The target was a DNA-binding transcriptional regulator of the ArsR family, from Pseudomonadota, with the sequence: MDTKQTLAALAALAQESRLAVFRLLVQAGPTGLAASKIGEQLAIAPSSLSFHLKELSHAGLIVSRQEGRFVIYSADTGTMHGLIGFLTENCCGGGTC

The starting binder was an antibody Fv with the following heavy and light variable domains: VH: EVQLVQSGAEVKKPGSSVKVSCKASGGTFSLSVITWVRQAPGQGLEWMGGILIILHFTHYAQKFQGRVTITADESTSTAYMELSSLRSEDTAVYYCARDDITVPGEISWGQGTLVTVSS VL: NFMLTQPHSVSESPGKTVTISCTRSSGSFGRNSAAWYQQRPGSAPTTVIYRNSNRASGVPDRFSGSIDSSSNSASLTISGLKTEDEADYYCQSGDISQKARVFGGGTKLTVL

Backbone model:
């Protein structure tokens, strides 16, 4: 990730609810979660969650797909690994985590 | 000073599961990568996986994929490693190690936890 | 996956210098950093070197790490050997594409 992409990702994660949403989607893996499940698990109102999902998507942190009537969100693997690389560049025994 | 204290030795039967804990004191727990490494009797070190706590991102060695689960509880500053479907070759000392992502070179190791899987 | 190959054992006299090699079978140390760990008999491992050549906190400066790109190897060098340096030494590296980490087989250092 370049510096501009890294700053955008960090800015989007610098909010308690957006960090919680992203963490939940990291845990869910490629399967992802529907917005209703995210809101249910984190106790976030639908309108607030919709805004957070838009901010995370704009920063390149999450992607979505259609499955029947539901939109399923998941962490963007490229951006996630780029962010992990940035956060861990000076640790993890001198290598990739 | 960062210290890691692991749970005590365990004796398990084949087919069961074990969950080893690693409690950190000092530093900021969420700014850690916790790594799990094991060592069978008379053998070398084997990397199992780790967790970047701030993102809840886990990474597992392919050999253990599907059998190992690494988690962290920020409220108790404790990481966990659970290994399922145990067999005799899983007998080993299990270590946790903590890297602080903000302080290069500050790496701490737990004392190790002996897990014995008796046939 | 890749492998990291270390000599099974090395020995040297107190006050002398020893170098322990760690050769990578595929990929390169240029893209994947090396780390070195010390384990004394009956003890947990401790980190000696991270990111190829940086000493972990509390490690004496007589310990040093280096990379040789032409042989695709990492080296741990211990000068001014002391009897307390007698231990097993493990190198470790990762593979960015496989998201995996591997330890070398370990080297037993004997200080005679």
């Amino acid at each position: 990730m370049d510096t501009k992409q890294t700053l955008a990702a960090l800015a989007a994660l610098a909010q308690e609810s957006r960090l919680a949403v992203f963490r939940l989607l990291v845990q869910a893996g490629p399967t992802g979660l529907a917005a209703s499940k995210i809101g249910e698990q984190l106790a976030i109102a639908p309108s607030s969650l919709s805004f957070h999902l838009k901010e995370l998507s704009h920063a390149g942190l999450i992607v979505s797909r259609q499955e029947g009537r539901f939109v399923i969100y998941s962490a963007d693997t490229g951006t996630m690994h780029g962010l992990i690389g940035f956060l861990t560049e000076n640790c993890c025994g001198g290598g990739t985590c | 000073e960062v210290q890691l204290v692991q749970s005590g030795a365990e004796v398990k039967k084949p087919g069961s599961s074990v969950k080893v804990s690693c409690k950190a004191s000092g530093g900021t727990f969420s700014l850690s990568v916790i790594t799990w490494v094991r060592q069978a009797p008379g053998q070398g070190l084997e990397w199992m996986g780790g967790i970047l706590i701030i993102l809840h991102f886990t990474h597992y060695a392919q050999k253990f994929q599907g059998r190992v689960t690494i988690t962290a509880d920020e409220s108790t500053s404790t990481a966990y490693m659970e290994l399922s479907s145990l067999r005799s070759e899983d007998t080993a000392v299990y270590y946790c190690a903590r890297d602080d992502i903000t302080v290069p070179g500050e790496i701490s190791w737990g004392q190790g936890t002996l897990v014995t899987v008796s046939s | 996956n890749f492998m990291l190959t270390q000599p099974h054992s090395v020995s040297e006299s107190p006050g002398k210098t020893v170098t322990i090699s760690c050769t990578r079978s595929s990929g390169s140390f240029g893209r994947n950093s090396a780390a070195w760990y010390q384990q004394r008999p009956g003890s947990a491992p401790t980190t000696v070197i991270y990111r190829n050549s940086n000493r972990a906190s509390g490690v004496p400066d007589r310990f040093s790490g280096s990379i040789d790109s032409s042989s695709n190897s990492a080296s741990l060098t211990i000068s001014g050997l002391k009897t307390e340096d007698e231990a097993d030494y493990y190198c470790q590296s990762g593979d960015i594409s496989q998201k995996a980490r591997v330890f070398g087989g370990g080297t037993k250092l004997t200080v005679l």

Every structure and every effect on binding was computed rather than measured. Residues are numbered sequentially along each chain; those marked heavy or light belong to the antibody, and all others to the target.

The site comprised two helical stretches and the C-terminal tail. In the starting model, CDR-H2 covered a largely hydrophobic surface formed by Phe22, Val26, Met80, Leu83, Ile84 and Leu87, beside which Arg23 made a salt bridge with heavy Glu74. CDR-H3 met the end of the last helix, around Asn90, Cys91 and Cys92, while the light chain lay along the glycine-rich tail that runs from Gly93 to Cys97. Each trial modified the current lead, initially this starting design, and was compared with it.

Trial 1 combined heavy I101F with heavy P104N and was strongly disfavored by the calculation. Within CDR-H3, heavy Ile101 had rested against target Leu87 and Cys91, and heavy Pro104 against Asn90. The variant could not be placed reliably on the target, so its contacts were unknown. A phenyl ring may have crowded the helix, or the loss of proline may have loosened the loop.

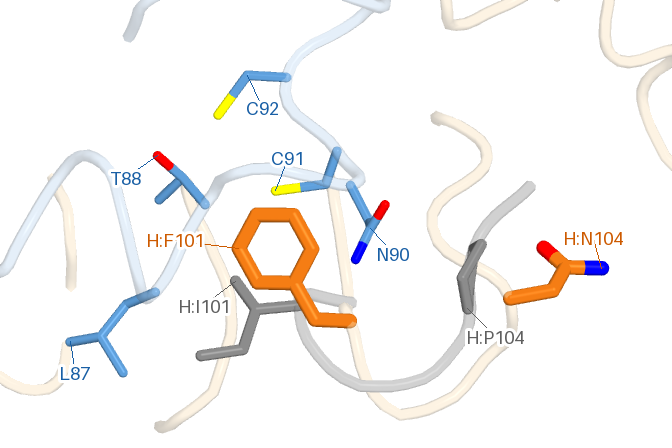
Heavy I101F and P104N near target Leu87, Asn90 and Cys91, with old side chains in gray, new ones in orange and target residues in blue. Here and below, any dashes link polar atoms that lie close in one sampled model; the text goes by what most predictions agree on, which may be fewer bonds.

In trial 2, heavy H56G and F57T were predicted to be severely damaging. These CDR-H2 neighbors had spanned both helical stretches, heavy His56 touching Arg23 and Gln27, and heavy Phe57 covering Val26, Met80, His81 and Ile84. No dependable binding mode emerged, plausibly because glycine and threonine offer far less surface than the rings they replaced.

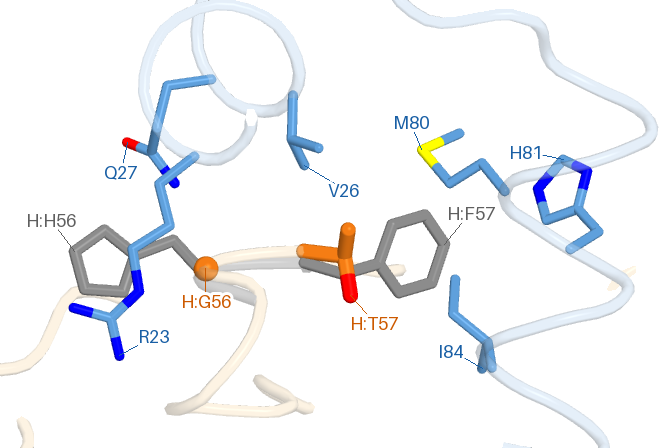
Heavy H56G and F57T beside target Arg23, Val26, Gln27, Met80 and Ile84.

Heavy I101Y and light Y50F, paired in trial 3, were expected to reduce affinity greatly. The first put a large, partly polar ring where an aliphatic side chain had met Leu87 and Cys91; the second removed a hydroxyl from a framework residue lying against Gly93. The geometry of the complex was uncertain. Together with trial 1, this suggested limited room at heavy position 101, although neither aromatic substitution was tested alone.

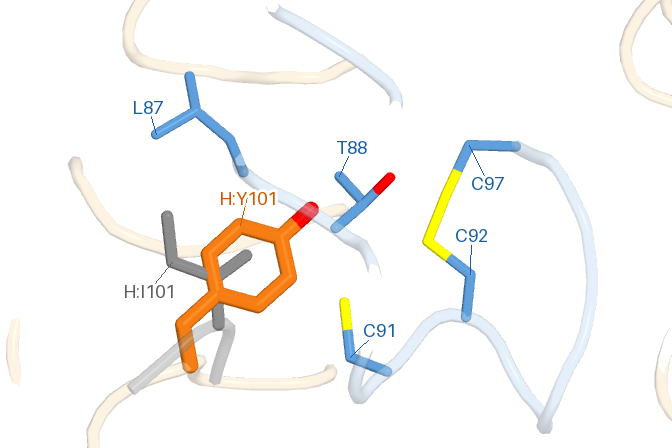
Heavy I101Y with target Leu87, Thr88, Cys91 and Cys92.

Trial 4 introduced heavy D100W and P104A, which the calculation heavily disfavored. Heavy Asp100 had only grazed Cys91, while heavy Pro104 had contacted Asn90. The variant adopted no well-defined orientation. The bulk of tryptophan or the added freedom of alanine could each have changed how CDR-H3 met the helix end.

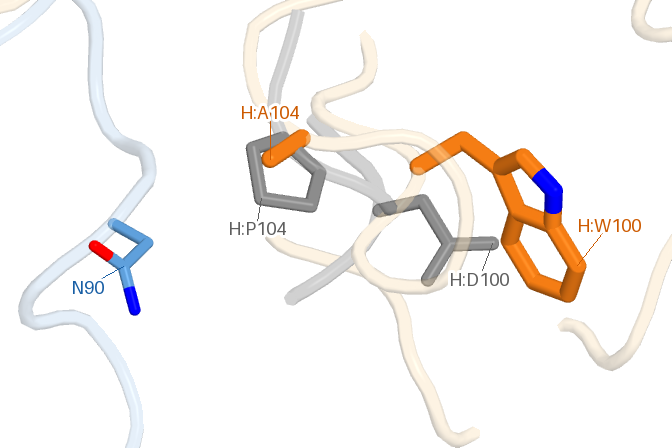
Heavy D100W and P104A near target Asn90.

For trial 5, heavy F57L with light R101K was predicted to be highly damaging. Light Arg101, in CDR-L3, had hydrogen-bonded to the backbone of Cys92 and Thr96, and heavy Phe57 had occupied the patch around Met80. Lysine keeps the charge but lacks the branched hydrogen-bonding group of arginine, and leucine is hydrophobic without being flat. Either difference might have mattered, but the model was too uncertain to distinguish them.

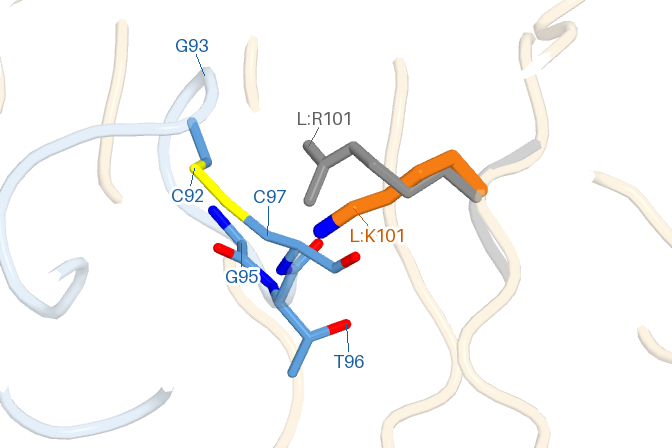
Light R101K alongside target Cys92, Gly95, Thr96 and Cys97.

Heavy H56D and F57H followed in trial 6 and were expected to lower affinity sharply. In principle, aspartate could pair with target Arg23 and histidine could preserve a ring over Val26 and Ile84, yet no credible complex was obtained. A smaller, more polar ring may suit that hydrophobic patch poorly, and the packing of heavy His56 may also have been missed.

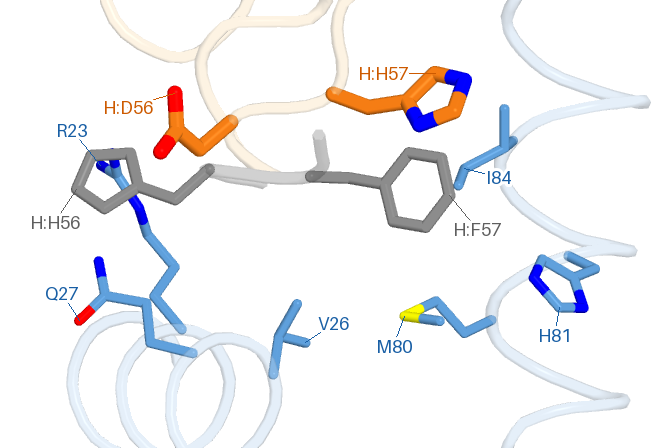
Heavy H56D and F57H with target Arg23, Val26, Gln27 and Ile84.

Trial 7 joined heavy D100S to light K99H, and the pair was predicted to be advantageous. In CDR-L3, light Lys99 had scarcely reached target His81, whereas light His99 settled against it. Heavy Ser100, like the aspartate before it, only brushed Cys91. Contact between the histidine rings offered one explanation, although removing a charge from CDR-H3 could also have contributed. Both mutations were carried forward as the current lead.

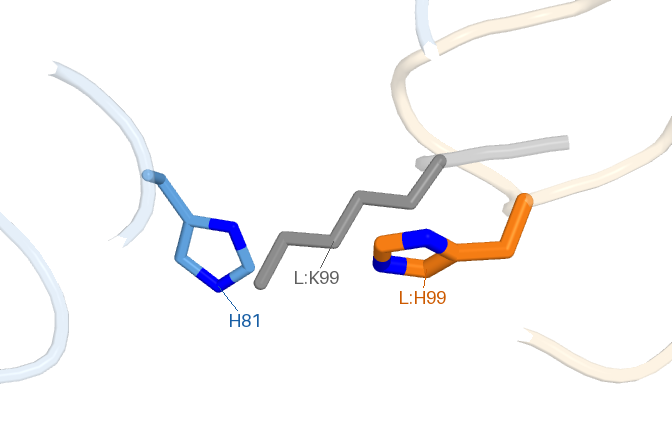
Light K99H next to target His81.

In trial 8, heavy F57E and light S33T were strongly disfavored by the calculation. In the current lead, heavy Phe57 covered Val26, Met80 and Ile84, and light Ser33 of CDR-H1's light-chain counterpart, CDR-L1, hydrogen-bonded to the backbone of Gly93 and Gly94. New contacts could not be assigned. Burying a carboxylate among nonpolar side chains was probably costly, and the extra methyl group of threonine may have obstructed the tail.

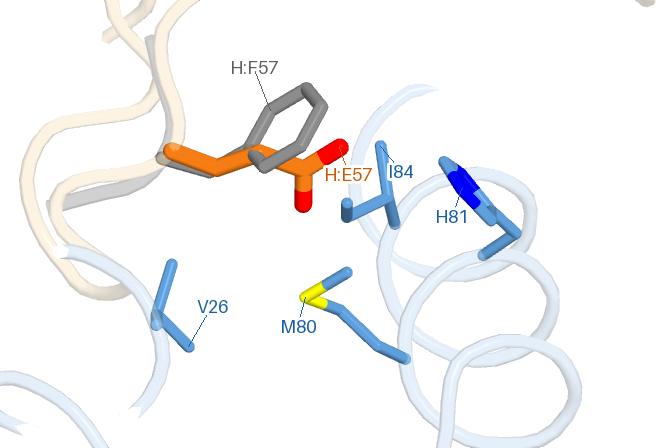
Heavy F57E among target Val26, Met80, His81 and Ile84.

Heavy L55F and F57T made up trial 9, for which a large loss of affinity was expected. Heavy Leu55 had fitted among Phe22, Leu83 and Leu87. The pair enlarged this side chain while stripping the ring from the adjacent Met80 patch, and left the binding mode unresolved. Bulk added at one position apparently could not replace bulk removed at the other.

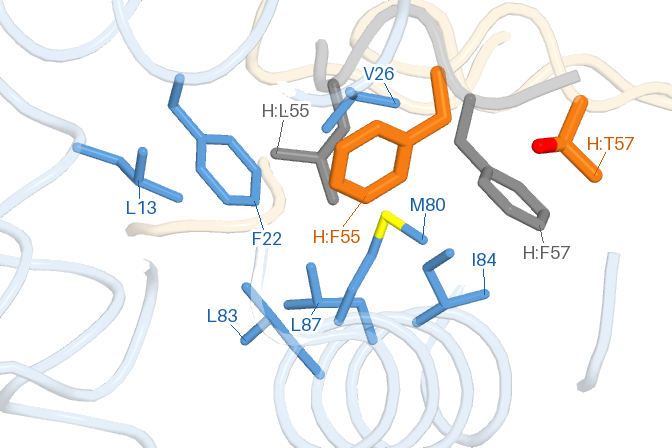
Heavy L55F and F57T with target Phe22, Val26, Met80, Leu83 and Leu87.

Trial 10 combined heavy L55F with light S33G and was predicted to be very damaging. Heavy Phe57 was intact here, but the antibody again lacked a reliable placement. The recess beside Phe22 may accommodate leucine better than a rigid ring. Alternatively, glycine may have weakened the hold of CDR-L1 on the backbone of Gly93 and Gly94.

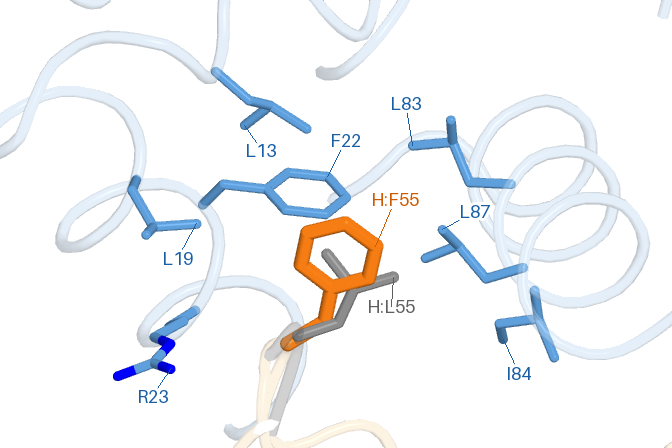
Heavy L55F amid target Leu19, Phe22, Leu83 and Leu87.

Light Y50K and R51E, in trial 11, were disfavored by a wide margin in the calculation. Light Tyr50 had made only glancing contact with Asn90 and Cys92, while light Arg51 of CDR-L2 had leaned on Asn90. The modelled complex gave no trustworthy contacts, so repulsion between the new glutamate and nearby target Glu89 remained only a possibility.

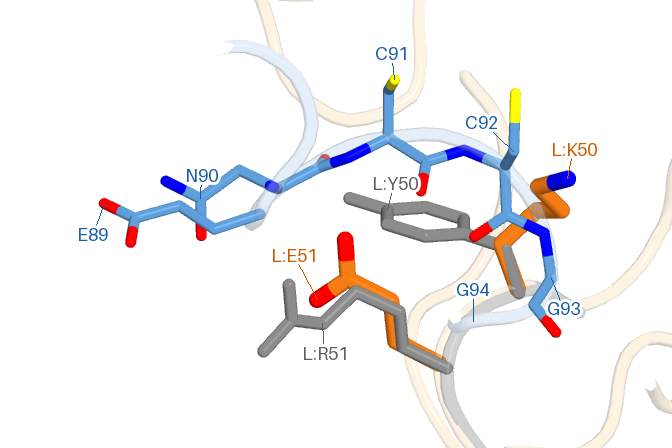
Light Y50K and R51E near target Glu89, Asn90 and Cys92.

Trial 12 tested heavy H56G with F57R, a pair expected to reduce affinity severely. Glycine removed the side chain that had lain against Arg23 and Gln27, and arginine brought a charge to the position facing Val26, Met80 and Ile84. No convincing arrangement resulted, consistent with a need for uncharged packing across these helices.

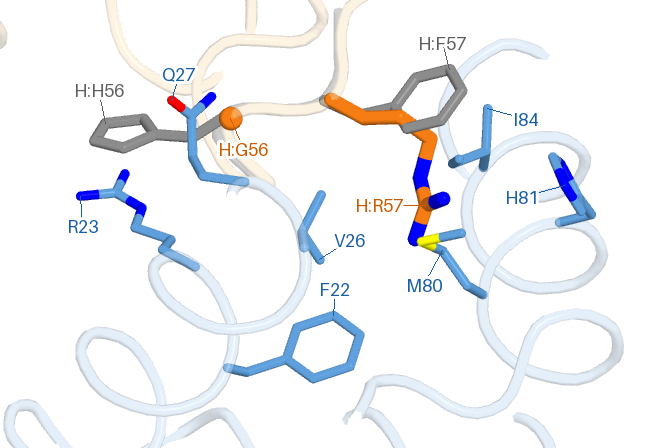
Heavy H56G and F57R beside target Arg23, Val26, Gln27, Met80 and Ile84.

Heavy D99F and light R51Y, examined in trial 13, were strongly favored by the calculation. Heavy Asp99 had touched Cys91 and Cys92 and hydrogen-bonded to the backbone of the latter; heavy Phe99 instead met the terminal Cys97, against which light Arg101 now also packed. Light Tyr51 lay on Gly93, where arginine had contacted Asn90. Elsewhere, heavy His56 exchanged its packing against Gln27 for a hydrogen bond to Arg23, and light Ser33 lost its bond to Gly93. The phenyl ring may have provided a nonpolar seat for the end of the tail, although the two mutations were not separated. This variant became the current lead.

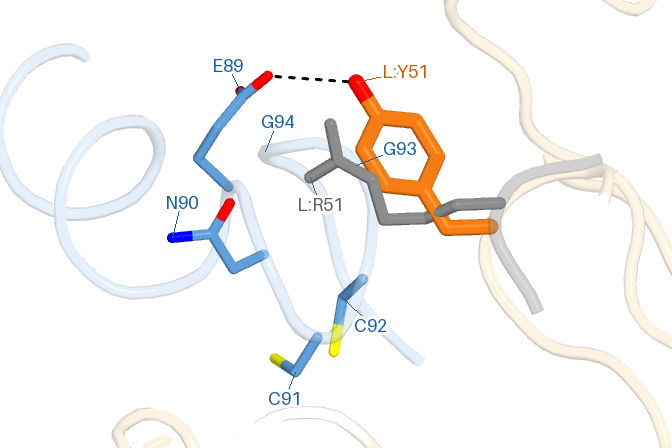
Light R51Y with target Glu89, Asn90 and Gly93.

In trial 14, heavy F57Y and light I96T were predicted to be tolerated, with little net change. Heavy Tyr57 kept the contacts with Val26, Met80 and Ile84, supporting the inference that this patch prefers a six-membered aromatic ring. Light Thr96 skimmed Gly94 and Gly95, much as isoleucine had skimmed Gly93. Heavy His56 regained its packing against Gln27, while it and the backbone of heavy Ile53 lost hydrogen bonds to Arg23. The current lead was retained.

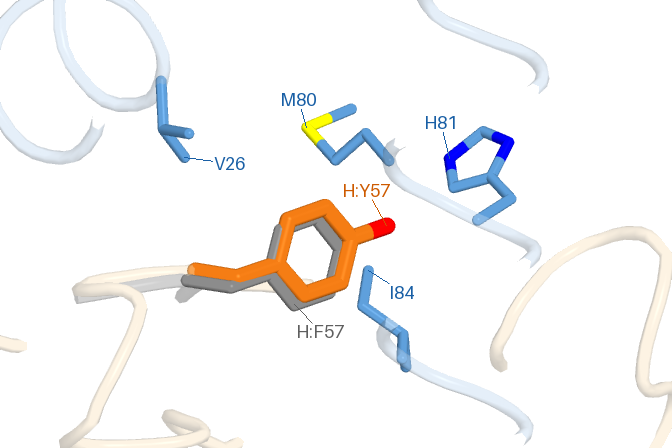
Heavy F57Y against target Val26, Met80, His81 and Ile84.

Trial 15 placed light H99I and R101H in CDR-L3 and was expected to reduce affinity greatly. Light His99 had contacted His81 and Thr96, but isoleucine found no consistent partner. Light His101 touched Gly95, Thr96 and Cys97 and hydrogen-bonded to the Gly95 backbone, whereas arginine had packed only against Cys97. The antibody shifted, gaining further tail contacts while heavy Leu52 lost Leu87. A wider grip on the flexible tail seemingly did not compensate for losses on the helix, and neither mutation was kept.

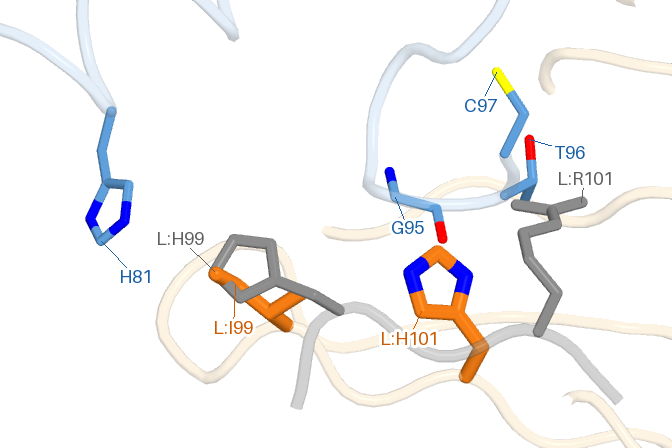
Light H99I and R101H with target His81, Gly95, Thr96 and Cys97.

With light Y50P and Y51I, trial 16 left the predicted affinity essentially unchanged. Light Pro50 remained peripheral, as the tyrosine had been, and light Ile51 rested against Asn90, Cys91 and Cys92 in place of Gly93. Other contacts appeared, including heavy Val33 with Thr96 and heavy Phe99 with Cys92, and the model did not explain why they brought no benefit. Neither tyrosine seemed essential in this background, but the current lead stood.

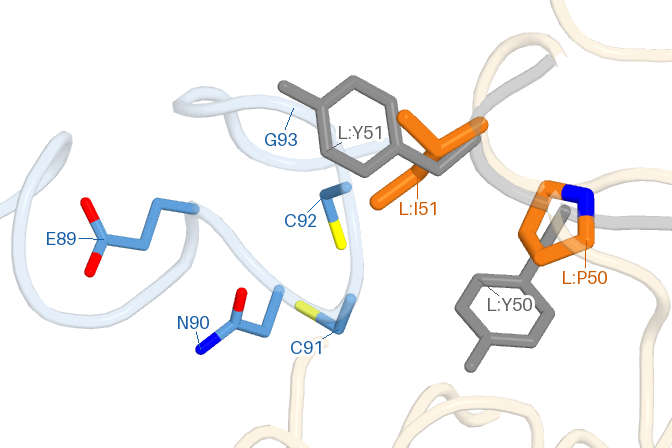
Light Y50P and Y51I near target Asn90, Cys91, Cys92 and Gly93.

Trial 17 paired light Y51R with light I96V and was expected to enhance affinity. The restored light Arg51 gave up the tyrosine's contact with Gly93, lay along Asn90 and Cys91, and hydrogen-bonded to the backbone of Glu89. Light Val96 only brushed Gly94 and Gly95. As in trial 14, heavy His56 recovered its packing against Gln27, while it and heavy Ile53 lost their bonds to Arg23. Arginine plausibly suits the exposed carbonyl groups at the end of a helix, although a contribution from valine could not be excluded. Both mutations were kept.

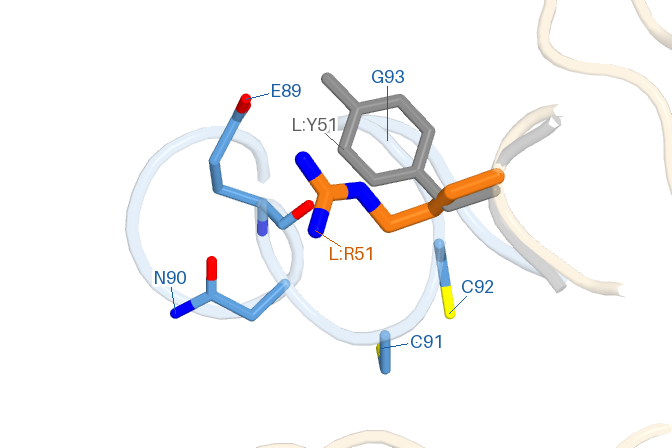
Light Y51R beside target Glu89, Asn90 and Cys91.

The variant from trial 17 was the best overall, and had the sequence: VH: EVQLVQSGAEVKKPGSSVKVSCKASGGTFSLSVITWVRQAPGQGLEWMGGILIILHFTHYAQKFQGRVTITADESTSTAYMELSSLRSEDTAVYYCARFSITVPGEISWGQGTLVTVSS VL: NFMLTQPHSVSESPGKTVTISCTRSSGSFGRNSAAWYQQRPGSAPTTVIYRNSNRASGVPDRFSGSIDSSSNSASLTISGLKTEDEADYYCQSGDVSQHARVFGGGTKLTVL

It differed from the starting design by heavy D99F and D100S and light I96V and K99H, and the calculation favored it by a large margin. Because light position 51 had returned to arginine, that advantage did not depend on the tyrosine introduced in trial 13.

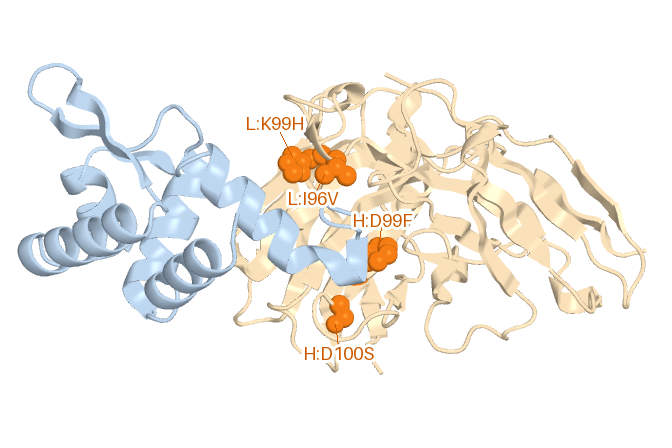
The whole final complex, with the target in pale blue, the binder in pale orange and the side chains that differ from the start as orange spheres.

Taken together, the predictions favored a binder that covered the hydrophobic helical surface while also holding the tail. On the helices, they favored phenylalanine or tyrosine at heavy position 57 over Val26, Met80 and Ile84, with the aliphatic heavy Leu52, Leu55 and Ile101 gathered around target Leu87. At the polar rim, heavy His56 and Glu74 engaged target Arg23, light His99 packed against and hydrogen-bonded to His81, and light Arg51 reached the Glu89 backbone. At the tail, the preferred arrangement set Cys97 against an aromatic heavy Phe99 and the long side chain of light Arg101. Light positions 50 and 96 were peripheral and accepted some variation.

Since all mutations came in pairs, the liabilities of single residues remained inferences. The predictions disfavored variants with small, aliphatic, charged or strongly polar residues at heavy position 57, aromatic rings at heavy positions 55 or 101, or an acidic residue at light position 51, as well as those lacking heavy His56, heavy Pro104, light Ser33 or light Arg101. They also argued against gaining contact with the tail at the expense of packing on the helices.